Side-chain swaps in a minibinder against a Rho-GAP domain-containing protein

The target is a Rho-GAP domain-containing protein from Betaproteobacteria.

Target sequence: MSTAGLFSRTGVRYEVALDVLGAIIAHHSEQIAIERDKPQPDENAIKVAELAKSSLRDLREALEPDDEDGIESVIQRFGQQARDLYASN

Starting binder sequence: MSKKEIKLIILYILRLIRKFFRKIFDYYFDDDDYDNYKFISIYKNIMIKNNDRELTLLDELDKE

Structure prediction before any mutation:
């Protein structure tokens, strides 16, 4: 099977880490939209969510595809948070 | 077709699905479309489920 070089373990995990961060960023966007739909939106809650998005976006942009320790740290640190946002139980 | 080849095909398909939804998410997120939160919820659910499936398949391929 000559396609093994197309599926590096670190490459797959890098894409997972980007999308773990993307899911949390998406959660904050959803919360901002919900808050803005309220009769009296809490402007501080919106500001906190926007700052969290900015911080996560910066982390996502800084993550290098060959940084195995950084990739695993993102998956471990933020993976459970992303799973908690998926409330299928 | 071998068991390993089947797993590689499944992993490839899951990876294509992830890239497709990430590209759509990046499009909506970058355009500040906060009213489209239904798609945002779908993206979260699909990505979280598929992440675990891809990691499991990757680990299985490493054992073979």
């Amino acid at each position: 099977m000559s396609t093994a070089g197309l599926f590096s373990r670190t490459g797959v995990r890098y894409e997972v880490a980007l999308d773990v961060l993307g899911a949390i960023i998406a959660h904050h966007s959803e919360q901002i939209a919900i808050e803005r739909d309220k009769p009296q939106p809490d402007e501080n809650a919106i500001k906190v969510a926007e700052l969290a998005k900015s911080s996560l976006r910066d982390l996502r942009e800084a993550l290098e595809p060959d940084d195995e320790d950084g990739i695993e740290s993102v998956i471990q640190r933020f993976g459970q948070q992303a799973r908690d946002l998926y409330a299928s139980n | 077709m071998s068991k390993k080849e089947i797993k590689l095909i499944i992993l490839y398909i899951l990876r294509l699905i992830r890239k497709f939804f990430r590209k759509i998410f990046d499009y909506y997120f970058d355009d500040d479309d906060y009213d489209n939160y239904k798609f945002i919820s779908i993206y979260k659910n699909i990505m979280i489920k598929n992440n675990d499936r891809e990691l499991t398949l990757l680990d299985e391929l490493d054992k073979e």

All structures and binding effects described here are predicted by computation, and none is measured in a laboratory.

Mutant 1. If L11K and D26Q were made, binding would probably be compromised. Both lie in the binder's first helix, where one adds a positive charge and the other removes a negative one. Neither the mutant nor the starting design has a reliable modelled position on the target, so contacts cannot explain the decline. The starting design remains the baseline.

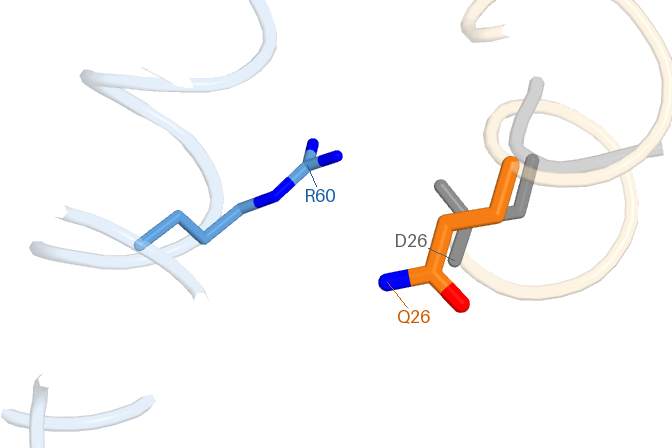
D26Q is shown near target Arg60, with the old side chain gray, the new one orange and target residues blue, as in all the close-ups. In every panel, a dashed line is a polar contact in that particular model; the text follows the consensus of the predictions, so the two can differ.

Mutant 2. If D33Y is tested, it should come out about level with the baseline. An aromatic ring replaces an acid in the loop between the binder's helices, but the binder's placement stays uncertain. The swap is not kept.

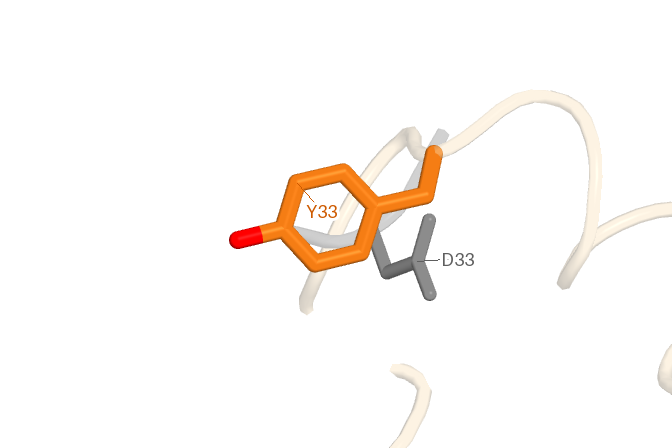
D33Y is shown with no target residue close enough to be drawn.

Mutant 3. For this binder, E5G is predicted to be roughly binding-neutral. Glycine removes an acidic side chain near the start of the first helix and adds flexibility. No dependable binding mode appears, and Glu5 stays.

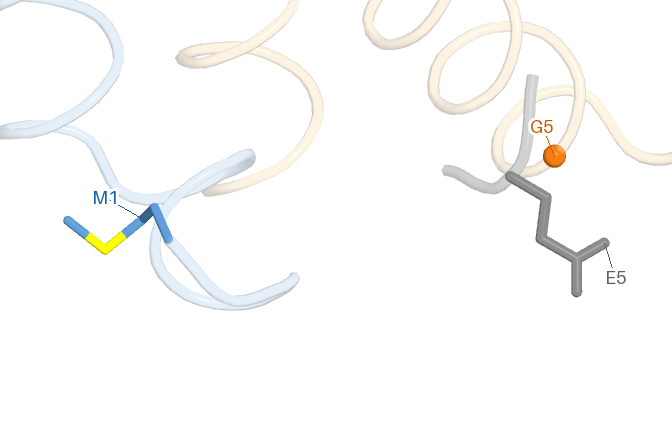
E5G is shown near target Met1.

Mutant 4. The complex with the L11Y and N51K variant is predicted to bind less tightly than the baseline. The first helix gains an aromatic ring and the second a positive charge. With docking still unresolved, neither can be blamed, and both are dropped.

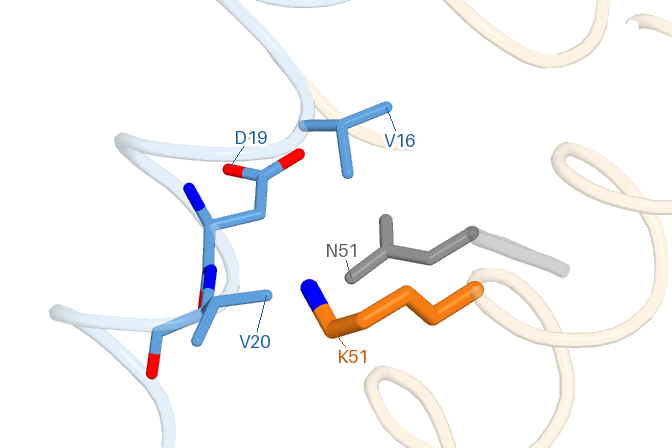
N51K is shown with target Val16, Asp19 and Val20.

Mutant 5. For Y34W, I40N and L55Y together, the computed binding verdict is unfavorable. They enlarge a ring in the loop and make two hydrophobic positions in the second helix more polar. There are no trustworthy contacts to interpret, and the baseline stands.

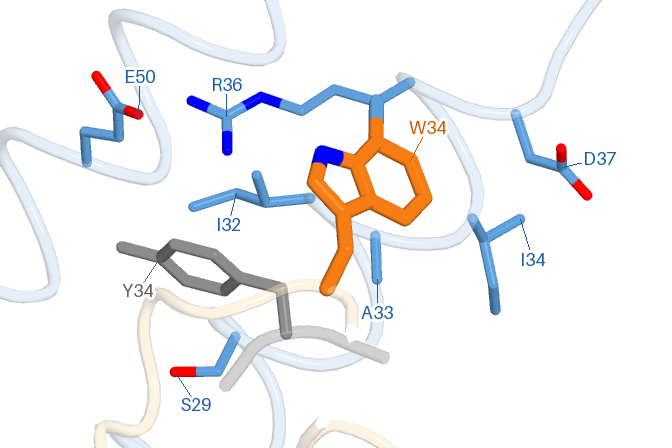
Y34W is shown with target residues including Ser29, Ile32, Ala33 and Arg36.

Mutant 6. D26K, Y28F and R53W seem to leave predicted affinity essentially intact. The first helix undergoes a charge reversal and loses a hydroxyl, while the second trades a basic residue for a large ring. The binder still finds no defined site, so none is kept.

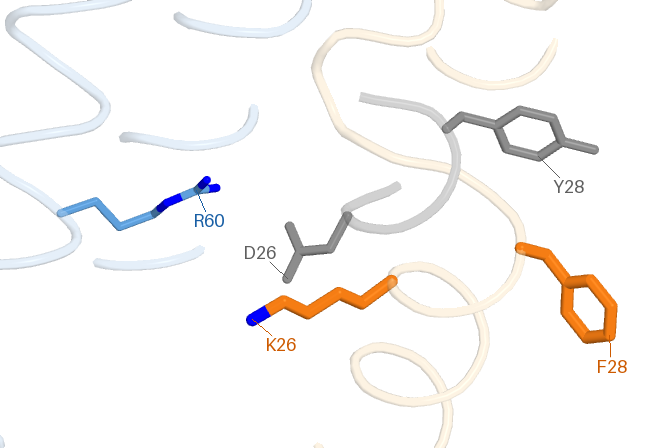
D26K and Y28F are shown near target Arg60.

Mutant 7. If Y34D, N51D and L58V were made, binding would probably be little changed. They add acids to the loop and second helix and shorten a hydrophobic side chain in that helix. Without a settled interface, this says little about what those positions tolerate. The swaps are discarded.

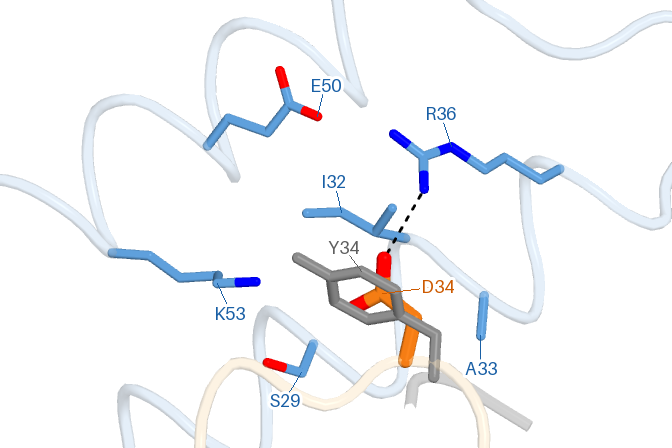
Y34D is shown with target residues including Ser29, Arg36, Glu50 and Lys53.

Mutant 8. If L11V, R22E and L58I are tested, they should finish about even with the baseline. Each helix receives a beta-branched residue, and a charge in the first is reversed. Placement remains uncertain, and the starting design is retained.

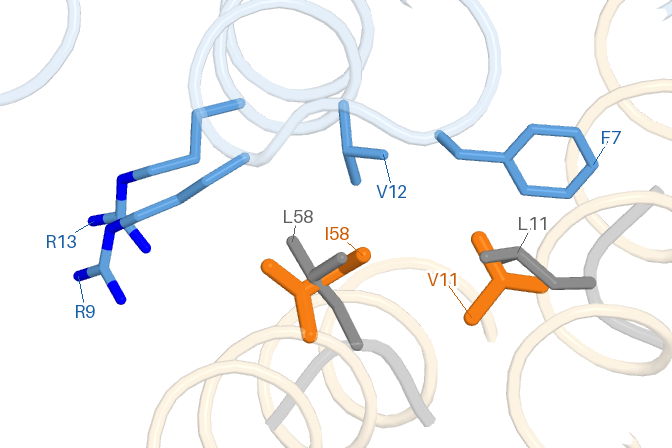
L58I and L11V are shown with target Phe7, Arg9, Val12 and Arg13.

Mutant 9. In this binder, E54M is predicted to help binding greatly. The binder now docks in a credible position, with Met54 of its second helix lightly touching Val12 and Val16 on a target helix. So slight a contact hardly explains the gain. Removing the acid may matter more, since glutamate would be costly to bury beside these valines and could be repelled by nearby target Glu15 and Asp19. This mutant becomes the baseline.

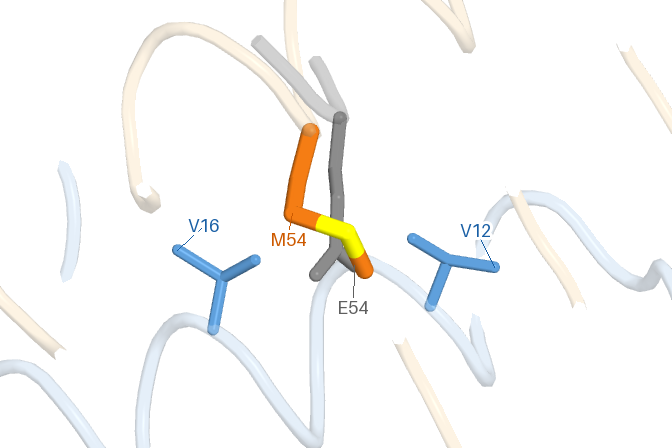
E54M is shown with target Val12 and Val16.

Mutant 10. The variant carrying R22H, D30S and L55K is expected to bind far less tightly than the baseline. Before the swaps, binder Arg22 forms a salt bridge with target Asp19, though it also lies near the like-charged target Arg60. Binder Asp30 pairs with target Arg57, and binder Leu55 rests against target Arg13 and Val16. Afterwards, the binder has no reliable placement at all. Lysine plausibly suits a valine and arginine surface poorly, but the lost salt bridges could also contribute. All three swaps are rejected.

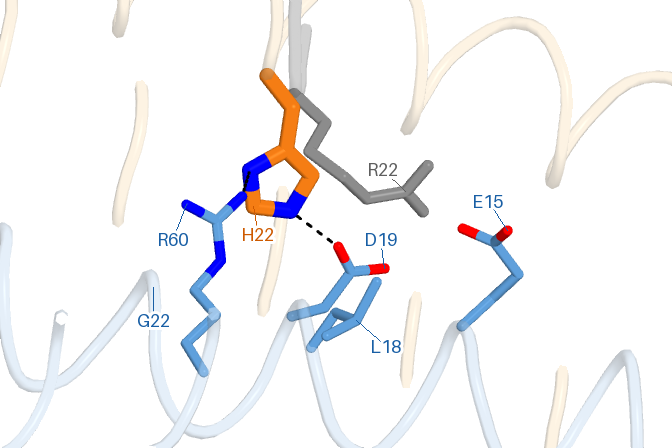
R22H is shown with target residues including Glu15, Asp19 and Arg60.

Mutant 11. Looking at L11I, F25M and D30P, the predicted binding verdict is favorable. The binder shifts on the target, and position 11 moves from target Val12 to Phe7, a loop residue whose ring suits a hydrophobic partner. Binder Met25 gives up the contacts of Phe25 with target Gly22, Ile25 and Ala26, and Pro30 gives up the salt bridge to target Arg57.

Binder Arg18 gains a salt bridge to target Glu15, while binder Arg22 and Asp26 lose theirs and binder Lys4 approaches the like-charged target Arg9. The benefit may come from the new overall fit and cannot be assigned to one swap. All three enter the baseline.

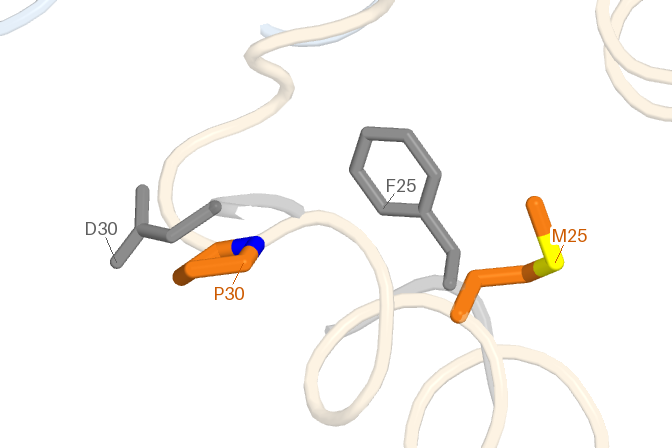
F25M and D30P are shown with the old binder laid onto the new pose and no target residue close enough to be drawn.

Mutant 12. Y12L with I48L appears to leave computed affinity about the same. In the first helix, position 12 trades target Leu6 for Phe7. In the second, Leu48 keeps target Ala82 and Tyr86 but exchanges Arg83 and Ala87 for Val20 and Ala23. Binder Asn45 loses its hydrogen bond to the target Tyr86 backbone. Both swapped positions remain hydrophobic, and gains and losses may cancel. The baseline is unchanged.

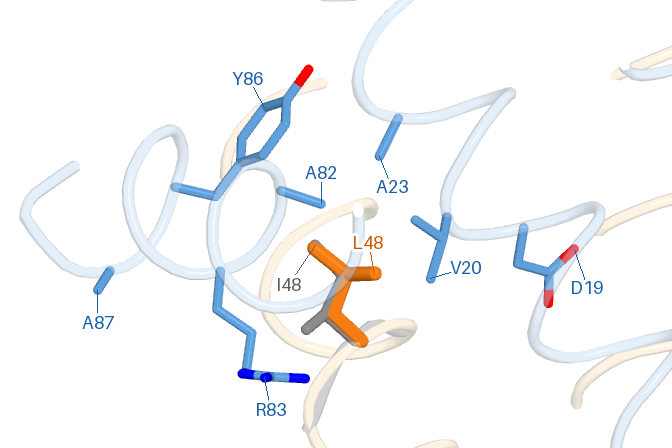
I48L is shown with target residues including Val20, Ala23, Ala82 and Tyr86.

Mutant 13. If N45K, N51A and D62E were made, binding would probably be severely compromised. All lie in the second helix. Lys45 hydrogen-bonds to the backbone of target Asn89 instead of Tyr86. Ala51 still meets target Val16 but cannot reproduce the hydrogen bond from Asn51 to target Asp19. Glu62 pairs only with target Arg9, whereas the shorter Asp62 also engages Arg13. These polar contacts may depend on precise side-chain length, though their separate effects are unknown. None of the swaps is kept.

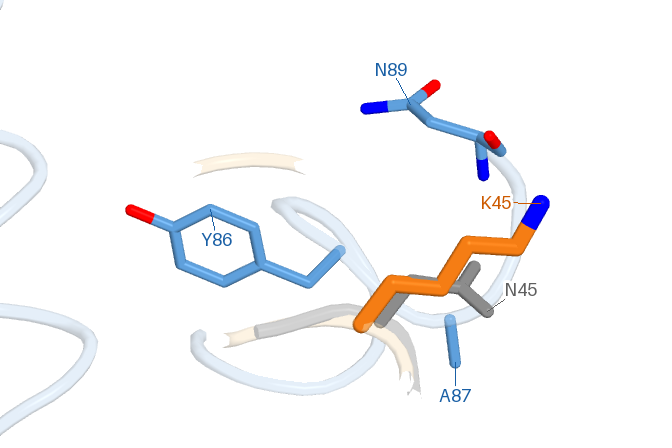
N45K is shown with target Tyr86, Ala87 and Asn89.

Mutant 14. If Y34D, D52G and L58V are tested, they should fall far behind the baseline. Binder Asp34 replaces a ring contact at target Ala26 with salt bridges to target Arg36 and Lys53, but comes close to acidic target Glu50. Gly52 loses the salt bridge to target Arg83 and may loosen the second helix. Val58 no longer reaches target Arg13.

Y34D and L58V also appear in the neutral mutant 7, but that comparison lacks a defined interface and does not clear them here. The new salt bridges evidently fail to offset the losses, and the baseline stands.

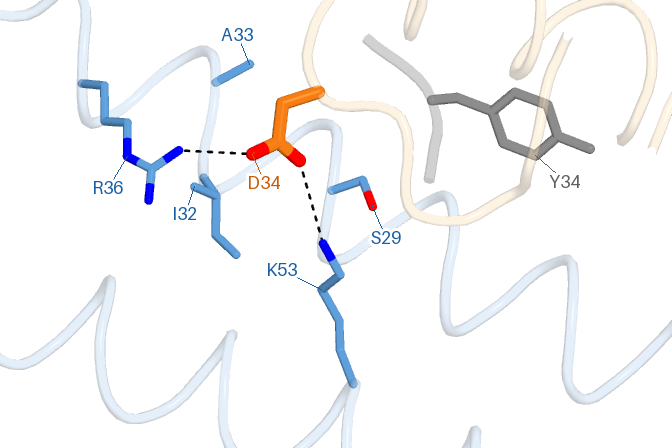
Y34D is shown, with the old binder laid onto the new pose, among target residues including Ser29, Arg36 and Lys53.

Mutant 15. For this binder, I40V with K44F is predicted to help binding. Both sit in the second helix. Position 40 stays peripheral, grazing target Ala26 instead of Glu30. Phe44 keeps the contacts of Lys44 with target Ala23 and Tyr86 and extends to Gly22 and Ala26. Such small residues leave a shallow surface that a flat, uncharged ring can cover well.

The binder's loop also adjusts, with Asp32 gaining a salt bridge to target Arg57 and Asp33 losing one to target Lys53. Phe44 is the likelier contributor, although the swaps are not separated. Both join the baseline.

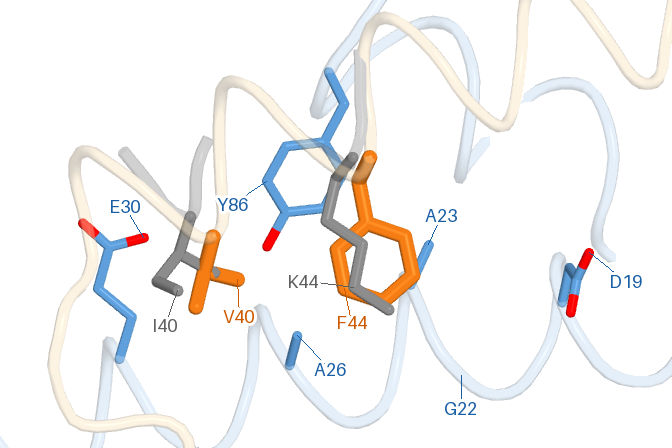
K44F and I40V are shown with target residues including Gly22, Ala23, Ala26 and Tyr86.

Mutant 16. The complex with the D31E and Y34S variant is predicted to be much weaker than the baseline. In the binder's loop, Glu31 preserves the salt bridge to target Arg57. Ser34, however, only brushes target Ser29 and Glu30, whereas Tyr34 lies against Ala26 and Ser29. Binder Asp32 loses its own bridge to target Arg57, and binder Tyr37 loses a hydrogen bond to the target Ser29 backbone. Removing the ring may unsettle this region, though D31E could share the blame. Both are dropped.

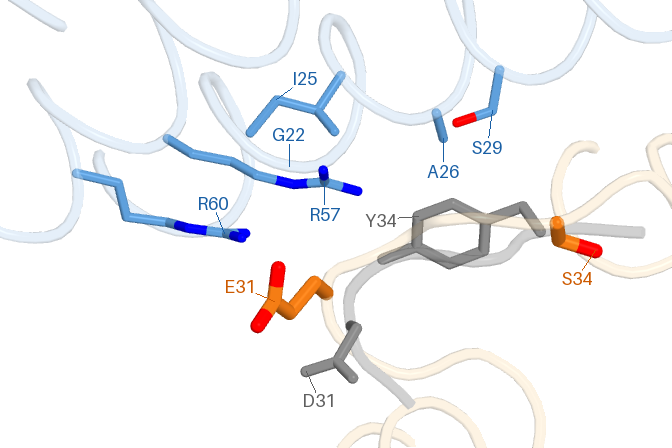
D31E and Y34S are shown with target residues including Ala26, Ser29, Arg57 and Arg60.

Mutant 17. For L8M, the modelled binding verdict is unfavorable. Met8, in the first helix, retains target Phe7 and also reaches Thr3. Yet binder Tyr12 loses target Phe7, and the distant binder Tyr37 loses target Ser29. Branched leucine may seat the helix better than flexible methionine, although the local contacts do not explain the loss. Leu8 stays.

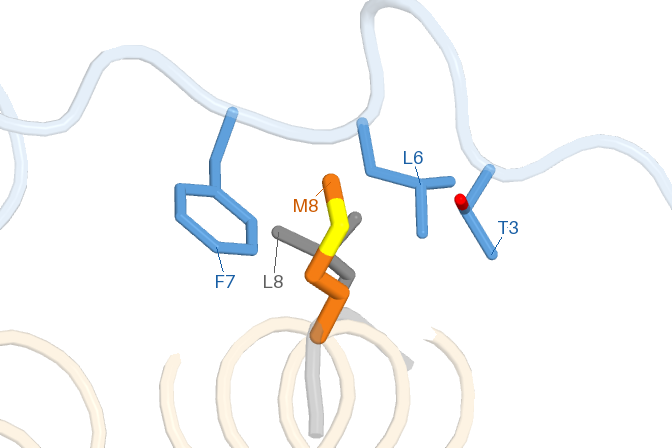
L8M is shown with target Thr3, Leu6 and Phe7.

Mutant 18. F44T seems to diminish predicted affinity sharply. Thr44 still touches target Ala23 and Tyr86 but, like the earlier lysine, misses Gly22 and Ala26. Binder Glu5 and Tyr12 also lose contacts with target Thr3 and Phe7, respectively. This single swap shows that position 44 matters in the model, probably because the ring covers a patch that a small polar side chain cannot. Phe44 is retained.

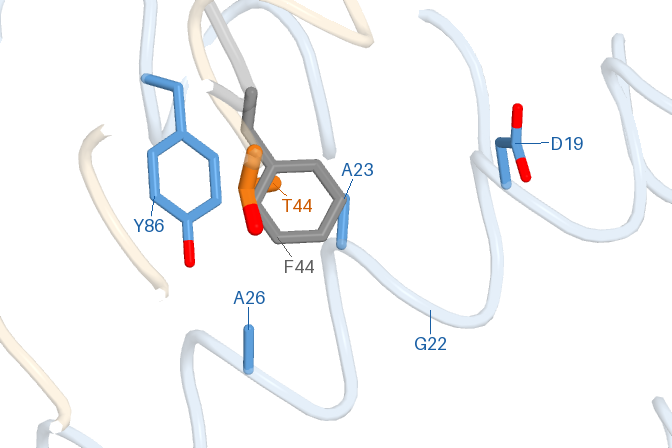
F44T is shown with target Asp19, Gly22, Ala23, Ala26 and Tyr86.

Mutant 19. If R15W, D31Q and L61D were made, binding would probably suffer greatly. In the first helix, Trp15 keeps target Val12 but loses both the Phe7 contact and the Glu15 salt bridge made by binder Arg15. Neutral Gln31 gives up the loop's pairing with target Arg57, and Asp61 loses a marginal contact with target Arg9. The lost charge pairs are a plausible cause, though no swap is isolated. All three are rejected.

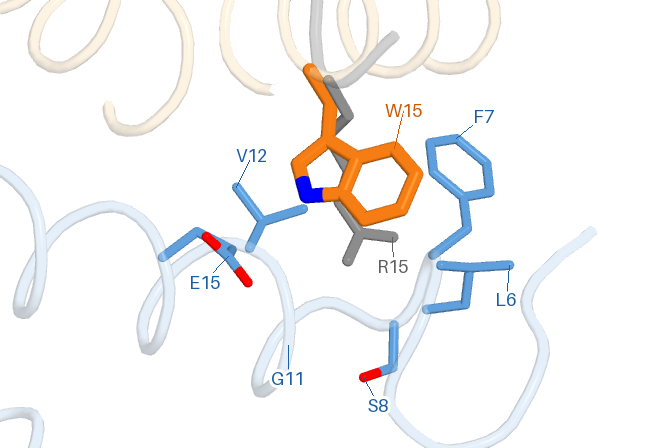
R15W is shown with target residues including Phe7, Val12 and Glu15.

The best design is mutant 15, which carries L11I, F25M, D30P, I40V, K44F and E54M. It has a confidently modelled interface and is predicted to bind far better than the starting design.

Final binder sequence: MSKKEIKLIIIYILRLIRKFFRKIMDYYFPDDDYDNYKFVSIYFNIMIKNNDRMLTLLDELDKE

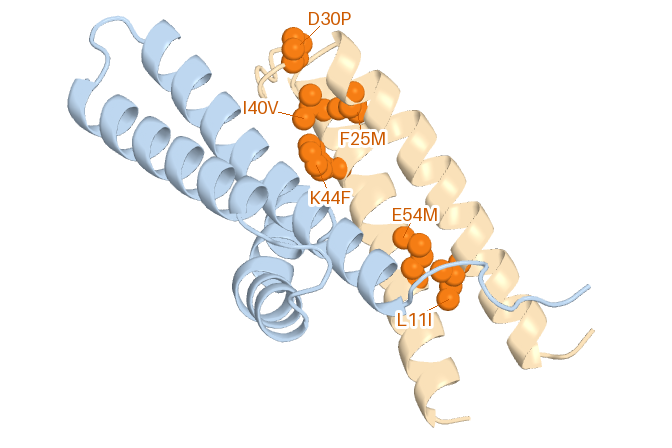
The whole final complex is shown with the target pale blue, the binder pale orange and side chains that differ from the start as orange spheres.

Against this target, the predictions favor hydrophobic side chains along the binder's second helix. The clearest evidence supports methionine over glutamate at position 54, beside target Val12, and phenylalanine at position 44, across target Gly22, Ala23, Ala26 and Tyr86. Binder Ile48, Leu55 and Leu58 extend this surface. In the first helix, Leu8, Ile11 and Tyr12 gather around target Phe7, while binder Tyr34 and Tyr37 cover the area around target Ser29.

The predictions also favor matched polar partners, though this evidence comes from combined swaps. Binder Arg15 and Arg18 meet target Glu15 and Asp19. Binder Asp31 and Asp32 face the target's Arg57 and Arg60 patch, binder Asp52 meets target Arg83, and binder Asp59 and Asp62 face the target's Arg9 and Arg13 patch. Binder Asn45 and Asn51 hydrogen-bond to the target Tyr86 backbone and Asp19, respectively.

The modelled results argue against an acid at binder position 54, a small polar residue at 44 and methionine at 8. More tentatively, they discourage lysine at 55, removing the ring at 34, and stripping the charge from 15, 31 or 52.